# Shaping a minibinder against a Pseudomonas DUF6957 protein

We start with a helical minibinder of 67 residues, which lays its first two helices against a DUF6957 domain-containing protein from Pseudomonas.

The starting design: GKVNLEKMTVAEFRKYIVKHYKKWRKNPSTKGLSLEEFEYTYAKFIDYAQGEISKKELVKILEKELN

The target: MEAAQLAYFLLHGAEHVEGLASSDDQLIELAKTRSGDKPYCVIRSWILLDVMVSHTDEKTLQAQGLQPTVLLGREIIFDSRTQCSRPGGLRSSFLYSQVGSVFESKDTLYYLAGPGFRNHTSLTAVLTLDNVGWRVTQDAM

Predicted starting complex, target first:
Amino acid sequence: MEAAQLAYFLLHGAEHVEGLASSDDQLIELAKTRSGDKPYCVIRSWILLDVMVSHTDEKTLQAQGLQPTVLLGREIIFDSRTQCSRPGGLRSSFLYSQVGSVFESKDTLYYLAGPGFRNHTSLTAVLTLDNVGWRVTQDAM
Amino acid sequence: GKVNLEKMTVAEFRKYIVKHYKKWRKNPSTKGLSLEEFEYTYAKFIDYAQGEISKKELVKILEKELN
């Protein structure tokens, strides 16, 4: 399965989710101001993926302060590590916290610009995204 | 419950699988269900959405694995 086909499929039946309504420049400024020393990205065309995991696996994640949700970003407006936009998509590591439209993984803050989606998926489907060219973030699993 | 799976849209099939997953998560010892059943049914749901299997085939799998 091609990455574009899988990403397209993950939108089918997805819940619509509101994101940050400000302009790209305003969101980049907000992200710079609010991220402290933590790396950050401003992302459009995003999907939150709730991964179906066992109770045991969820408890393991919880012990590390994590939740079984990942972010799929299709449009990287700004990446603080490069100080510019970059091509391609990304998949975050597991969720550490989310406050409104700011998704925090262990190593990165993601500012979710504009409308996006939320869906459930399997771990196998997430790993398929990695194999077909979606860039995995630098975060540890 | 008896739900008419043959009339479901793609979105409704996803909700059906997720509903059973959430119910299982609350009581994971039920009927020997495991994460493997949800991984399998979700993979087959993807196959259906891509035209690799028919709706009738998906319905049969869902009834077998989740009921």

Along binder helix 1, Val10 meets target His12, Tyr21 rests on target Met52, and Arg25 pairs with target Glu58. On helix 2, Glu39 and Tyr42 address the target's stretch from His120 to Thr124, while Phe45, Ile46 and Ala49 gather around target Phe9.

Nothing here is measured in a lab: every structure and every effect comes from a computer prediction. Each round is compared with the best design so far, which we call the reference.

## Round 1: R25K, F38N, E39R

The predicted effect of R25K, F38N and E39R on affinity is detrimental. In the reference, Arg25 forms its salt bridge, Phe38 grazes target Met52, and Glu39 hydrogen-bonds to target Ser122, Leu123 and Thr124. The variant cannot be placed reliably. Reversing the charge at 39 is a plausible cause, though the mutations are not separated.

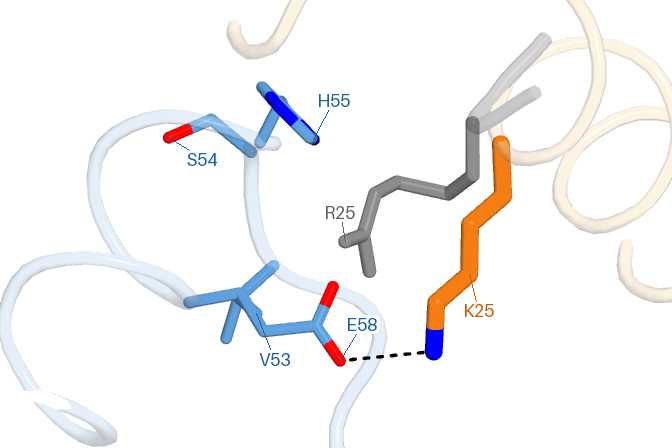
R25K, with the old side chain gray, the new one orange, and target His55 and Glu58 among the blue residues. In every panel, a dashed line is a polar contact in that particular model; the text follows the consensus of the predictions, so the two can differ.

## Round 2: Y21I, E39Q, A49G

With Y21I, E39Q and A49G installed, we expect an inferior binder. No dependable arrangement emerges. Isoleucine lacks the hydroxyl that can link Tyr21 to the backbone of target Val53, glutamine removes Glu39's charge, and glycine gives up the methyl resting on target Phe9. Any of these could matter.

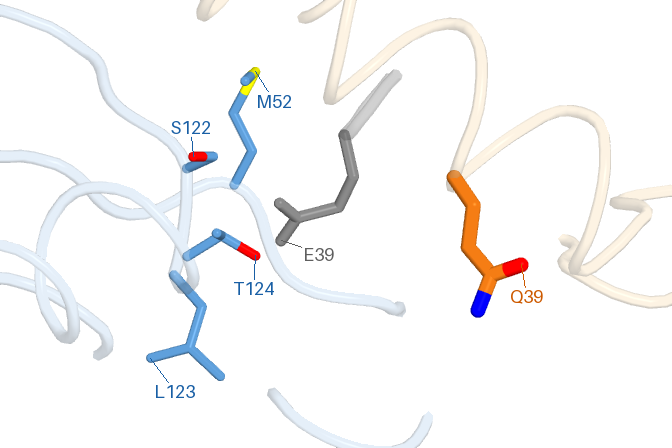
E39Q, overlaid on the earlier pose, beside target Ser122, Leu123 and Thr124.

## Round 3: R14S

We try R14S, and modelled binding rises sharply. Arg14, on helix 1, lay against target Asn119; serine instead hydrogen-bonds to the backbone of target His12. Binder Lys15, Tyr21 and Arg25 gain contacts with target Gly13, His120 and Val53, respectively, although Arg25 loses packing against target Glu58 and Tyr42 loses its bond to target His120. Perhaps the smaller side chain lets the helix settle more comfortably. This becomes the reference.

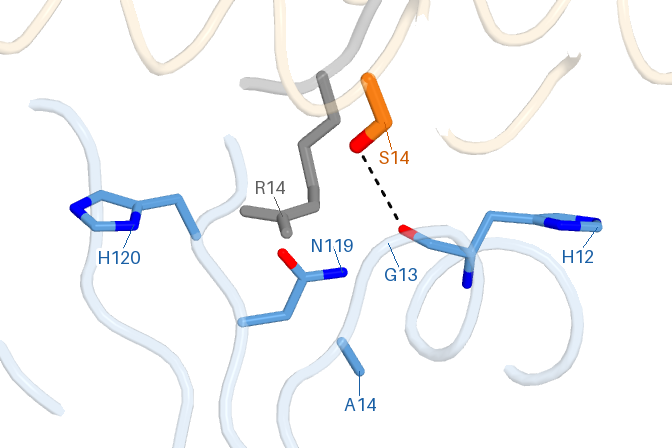
R14S near target His12, Gly13 and Asn119.

## Round 4: K15T, W24H, R25L

For K15T, W24H and R25L, the direction of predicted binding is steeply downward. Lys15 touched target Gly13, Trp24 leaned on target His55, and Arg25 hydrogen-bonded along target Val53 to His55 while pairing with Glu58. Leucine's side chain can make none of those polar links, which may help explain why the variant finds no convincing position.

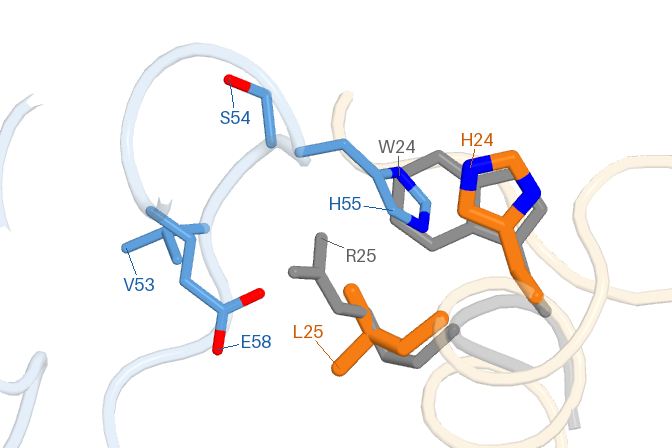
R25L and W24H, overlaid on the earlier pose, by target His55 and Glu58.

## Round 5: R25K, P28G

R25K with P28G is expected to weaken binding. Lysine keeps the salt bridge to target Glu58 but loses arginine's hydrogen bonds. In the binder's loop, glycine only brushes target His55, where proline packed, and Leu35 also leaves target Met52 and Ser54. Added loop flexibility may contribute.

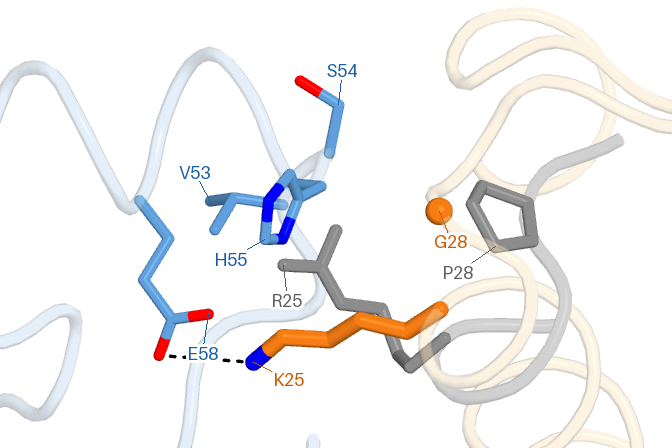
R25K and P28G beside target Val53, Ser54, His55 and Glu58.

## Round 6: K15Q, E39N

Carrying K15Q and E39N, the binder is greatly impaired in predicted binding relative to the reference. Its placement is uncertain. Asparagine, shorter than glutamate and neutral, may fail to reach target Thr124 and the Leu123 backbone. Replacing Lys15 against target Gly13 could add to the cost.

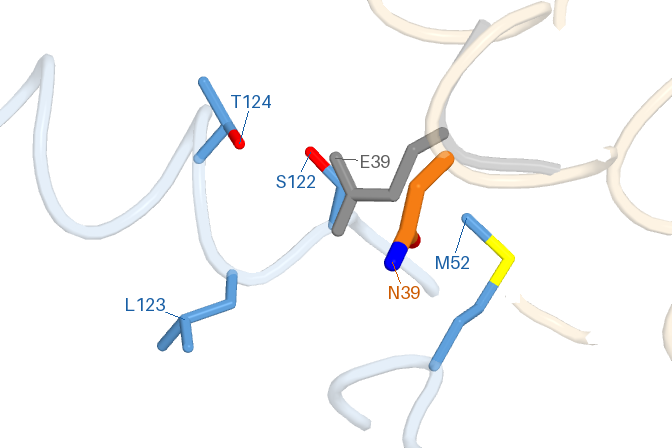
E39N with target Ser122, Leu123 and Thr124.

## Round 7: K22L

The computed effect of K22L on affinity is detrimental. On helix 1, leucine packs against target His120, which lysine hardly reached. But Arg25 loses its bond to the target's Val53 backbone, and Leu35 and Phe38 come off target Met52. The local gain seems outweighed by losses elsewhere.

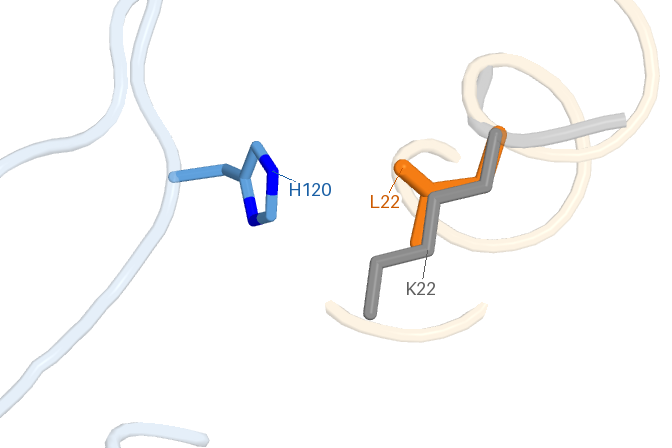
K22L next to target His120.

## Round 8: P28E, Q50M, E65H

With P28E, Q50M and E65H installed, the prediction is a far inferior binder. Glu28 scarcely meets target His55, Met50 trades target Phe9 for Gln5, and position 65, on helix 3, has no lasting contact either way. The binder shifts, and Leu35 and Phe38 lose target Met52. Both this round and round 5 cast suspicion on replacing Pro28, without isolating it.

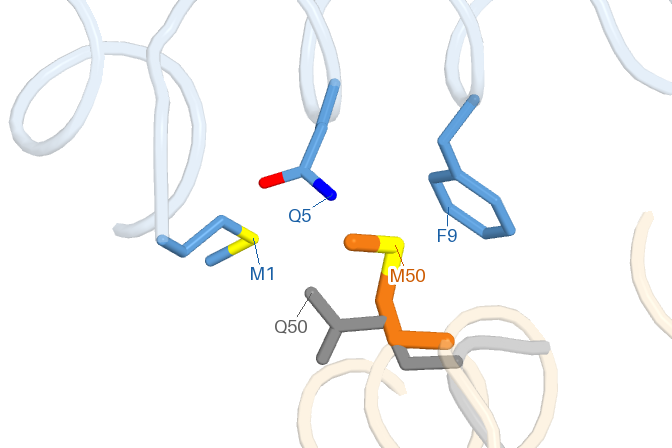
Q50M among target Met1, Gln5 and Phe9.

## Round 9: E39G

We try E39G, and modelled binding drops sharply. This single mutation leaves the binder without a trustworthy pose. Glu39 lay on target Ser122 and bonded to target Thr124 and the Leu123 backbone, where a helix begins. A carboxylate suits the exposed backbone NH groups at such a site, probably explaining its value.

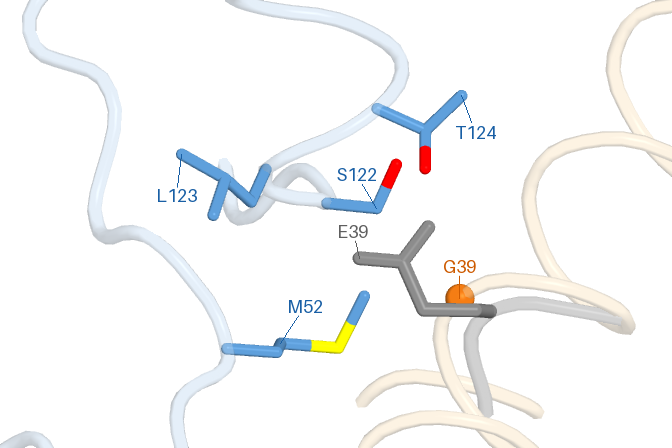
E39G facing target Ser122, Leu123 and Thr124.

## Round 10: Y21R, I46V

For Y21R and I46V, computed binding points strongly downward. Tyr21 packed against target Met52 and His120 and bonded to the Val53 backbone; Ile46 touched target Met1. The new contacts cannot be read reliably, but flexible, charged arginine is probably a poor substitute for that aromatic ring.

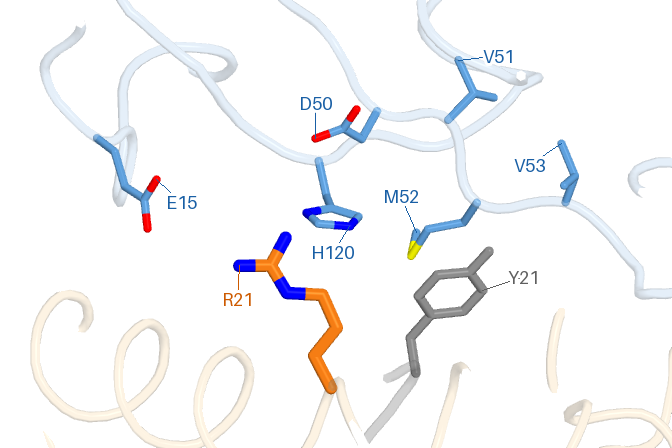
Y21R, overlaid on the earlier pose, near target Met52, Val53 and His120.

## Round 11: Q50F

Q50F is expected to leave binding about as it is. On helix 2, glutamine touched target Phe9, and phenylalanine adds target Met1 and Gln5. Binder Tyr42 and Phe45 also gain target Phe9, but Leu35 and Phe38 lose target Met52. These changes may cancel, and the reference still carries only R14S.

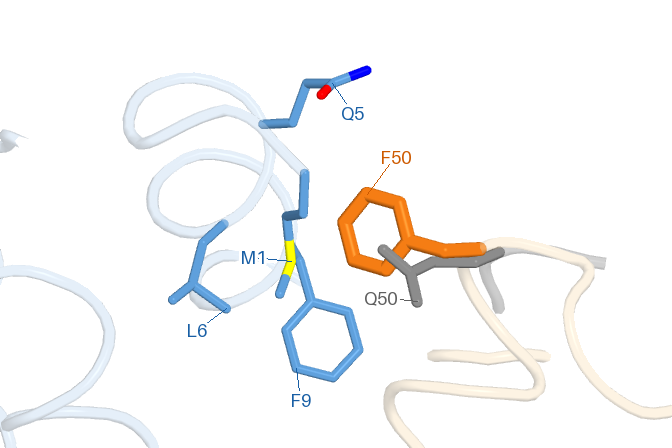
Q50F with target Met1, Gln5, Leu6 and Phe9.

## Round 12: K22L, R25K

Carrying K22L and R25K, the binder is improved in predicted binding over the reference. Leu22 rests on target His120, while Lys25 keeps the salt bridge to target Glu58 and a bond from its own backbone to target His55. K22L alone ranked lower, so lysine helps in this setting. Perhaps fewer ties at 25 let the helix accommodate leucine. We carry both forward.

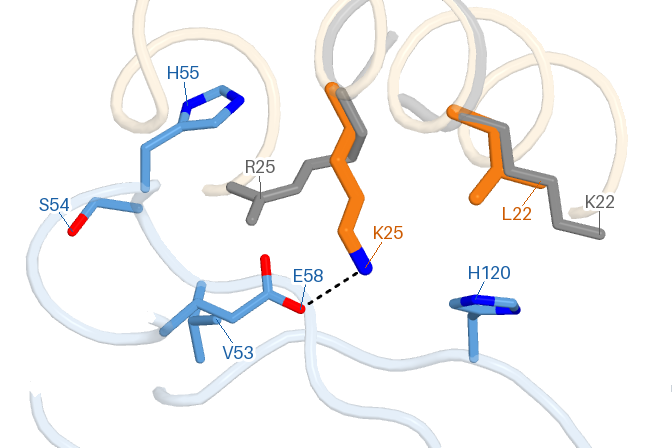
R25K and K22L with target His55, Glu58 and His120.

## Round 13: V10H, P28A, A49I

The predicted effect of V10H, P28A and A49I on affinity is severely detrimental. The original residues packed against target His12, His55 and Phe9, respectively, and the variant has no clear placement. Isoleucine might crowd target Phe9, but a more polar position 10 or a looser loop could also be responsible.

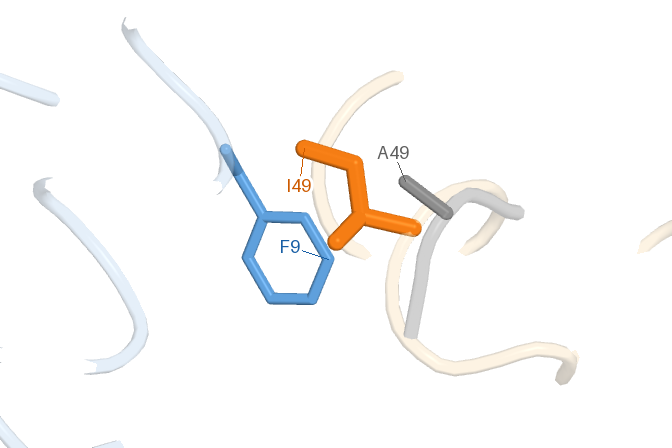
A49I, overlaid on the earlier pose, beside target Phe9.

## Round 14: Y42Q, A49I

With Y42Q and A49I installed, we expect a much poorer binder. Tyr42 spanned target Met52, Thr121 and Ser122, hydrogen-bonding to the threonine. Glutamine offers polarity without that broad ring, and the modelled complex is unreliable. Extra bulk at 49 remains another suspect.

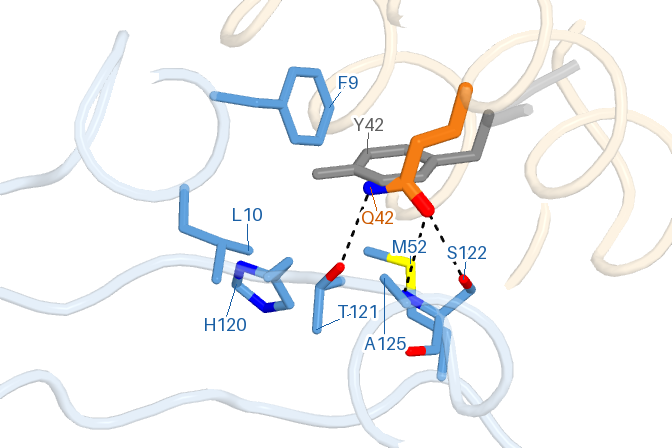
Y42Q among target Met52, Thr121 and Ser122.

## Round 15: L22H, Y42T, Q50M

We try L22H, Y42T and Q50M, and computed binding falls steeply. These alter Leu22 against target His120, Tyr42 against target Met52 and Thr121, and Gln50 against target Met1 and Phe9. With no firm pose to inspect, we can only suspect that threonine is too short to stand in for tyrosine.

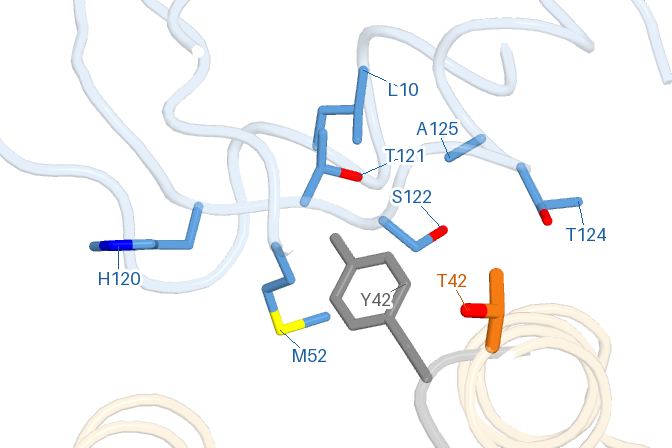
Y42T, overlaid on the earlier pose, near target Met52, Thr121 and Ser122.

## Round 16: V10L, K25R, Q50S

For V10L, K25R and Q50S, the direction of predicted binding is upward. Leu10 stays on target His12, Arg25 regains target His55 packing and the Val53 backbone bond, and Ser50 keeps target Phe9 while releasing Met1. Binder Tyr42 gains target Leu10, and Phe45 gains target His12. Only V10L and Q50S distinguish this variant from round 7, so that pair helps in this setting. It becomes the reference.

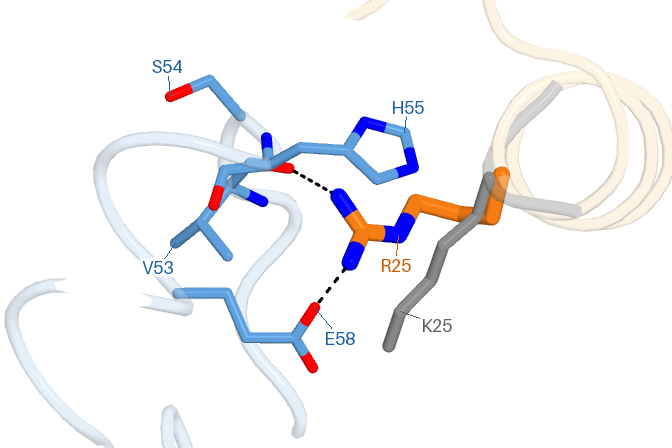
K25R beside target Val53, Ser54, His55 and Glu58.

## What the predictions favor

The best design carries V10L, R14S, K22L and Q50S. It ranks far above the start, and its interface is predicted with confidence.

Its sequence: GKVNLEKMTLAEFSKYIVKHYLKWRKNPSTKGLSLEEFEYTYAKFIDYASGEISKKELVKILEKELN

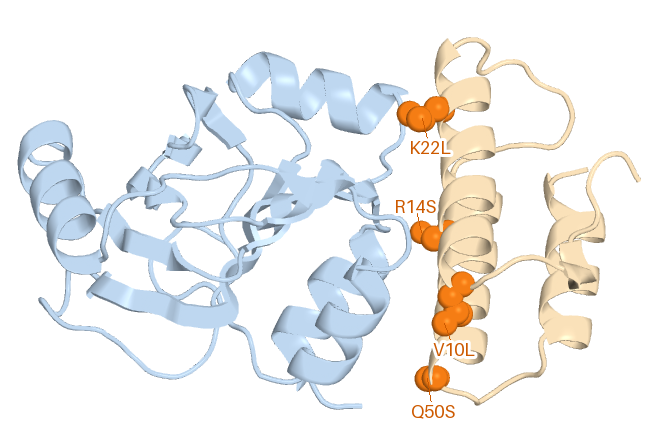
The whole final complex, with the target pale blue, the binder pale orange and side chains that differ from the start as orange spheres.

The clearest predicted preferences are a small hydrogen-bonding serine at binder position 14, beside target His12, and glutamate at 39, facing target Leu123 and Thr124. Combined mutations suggest keeping tyrosines at 21 and 42 around target Met52, proline at 28 against target His55, and alanine at 49 against target Phe9.

At 25, the predictions favor a positive charge near target Glu58. The choice of arginine or lysine depends on the other mutations, as does the value of leucine at 22. Leucine at 10 and serine at 50 are supported as a pair, while an aromatic at 50 brings no net gain. Above all, the predictions argue against arginine at 14, losing the carboxylate at 39, and pulling binder Leu35 and Phe38 away from target Met52.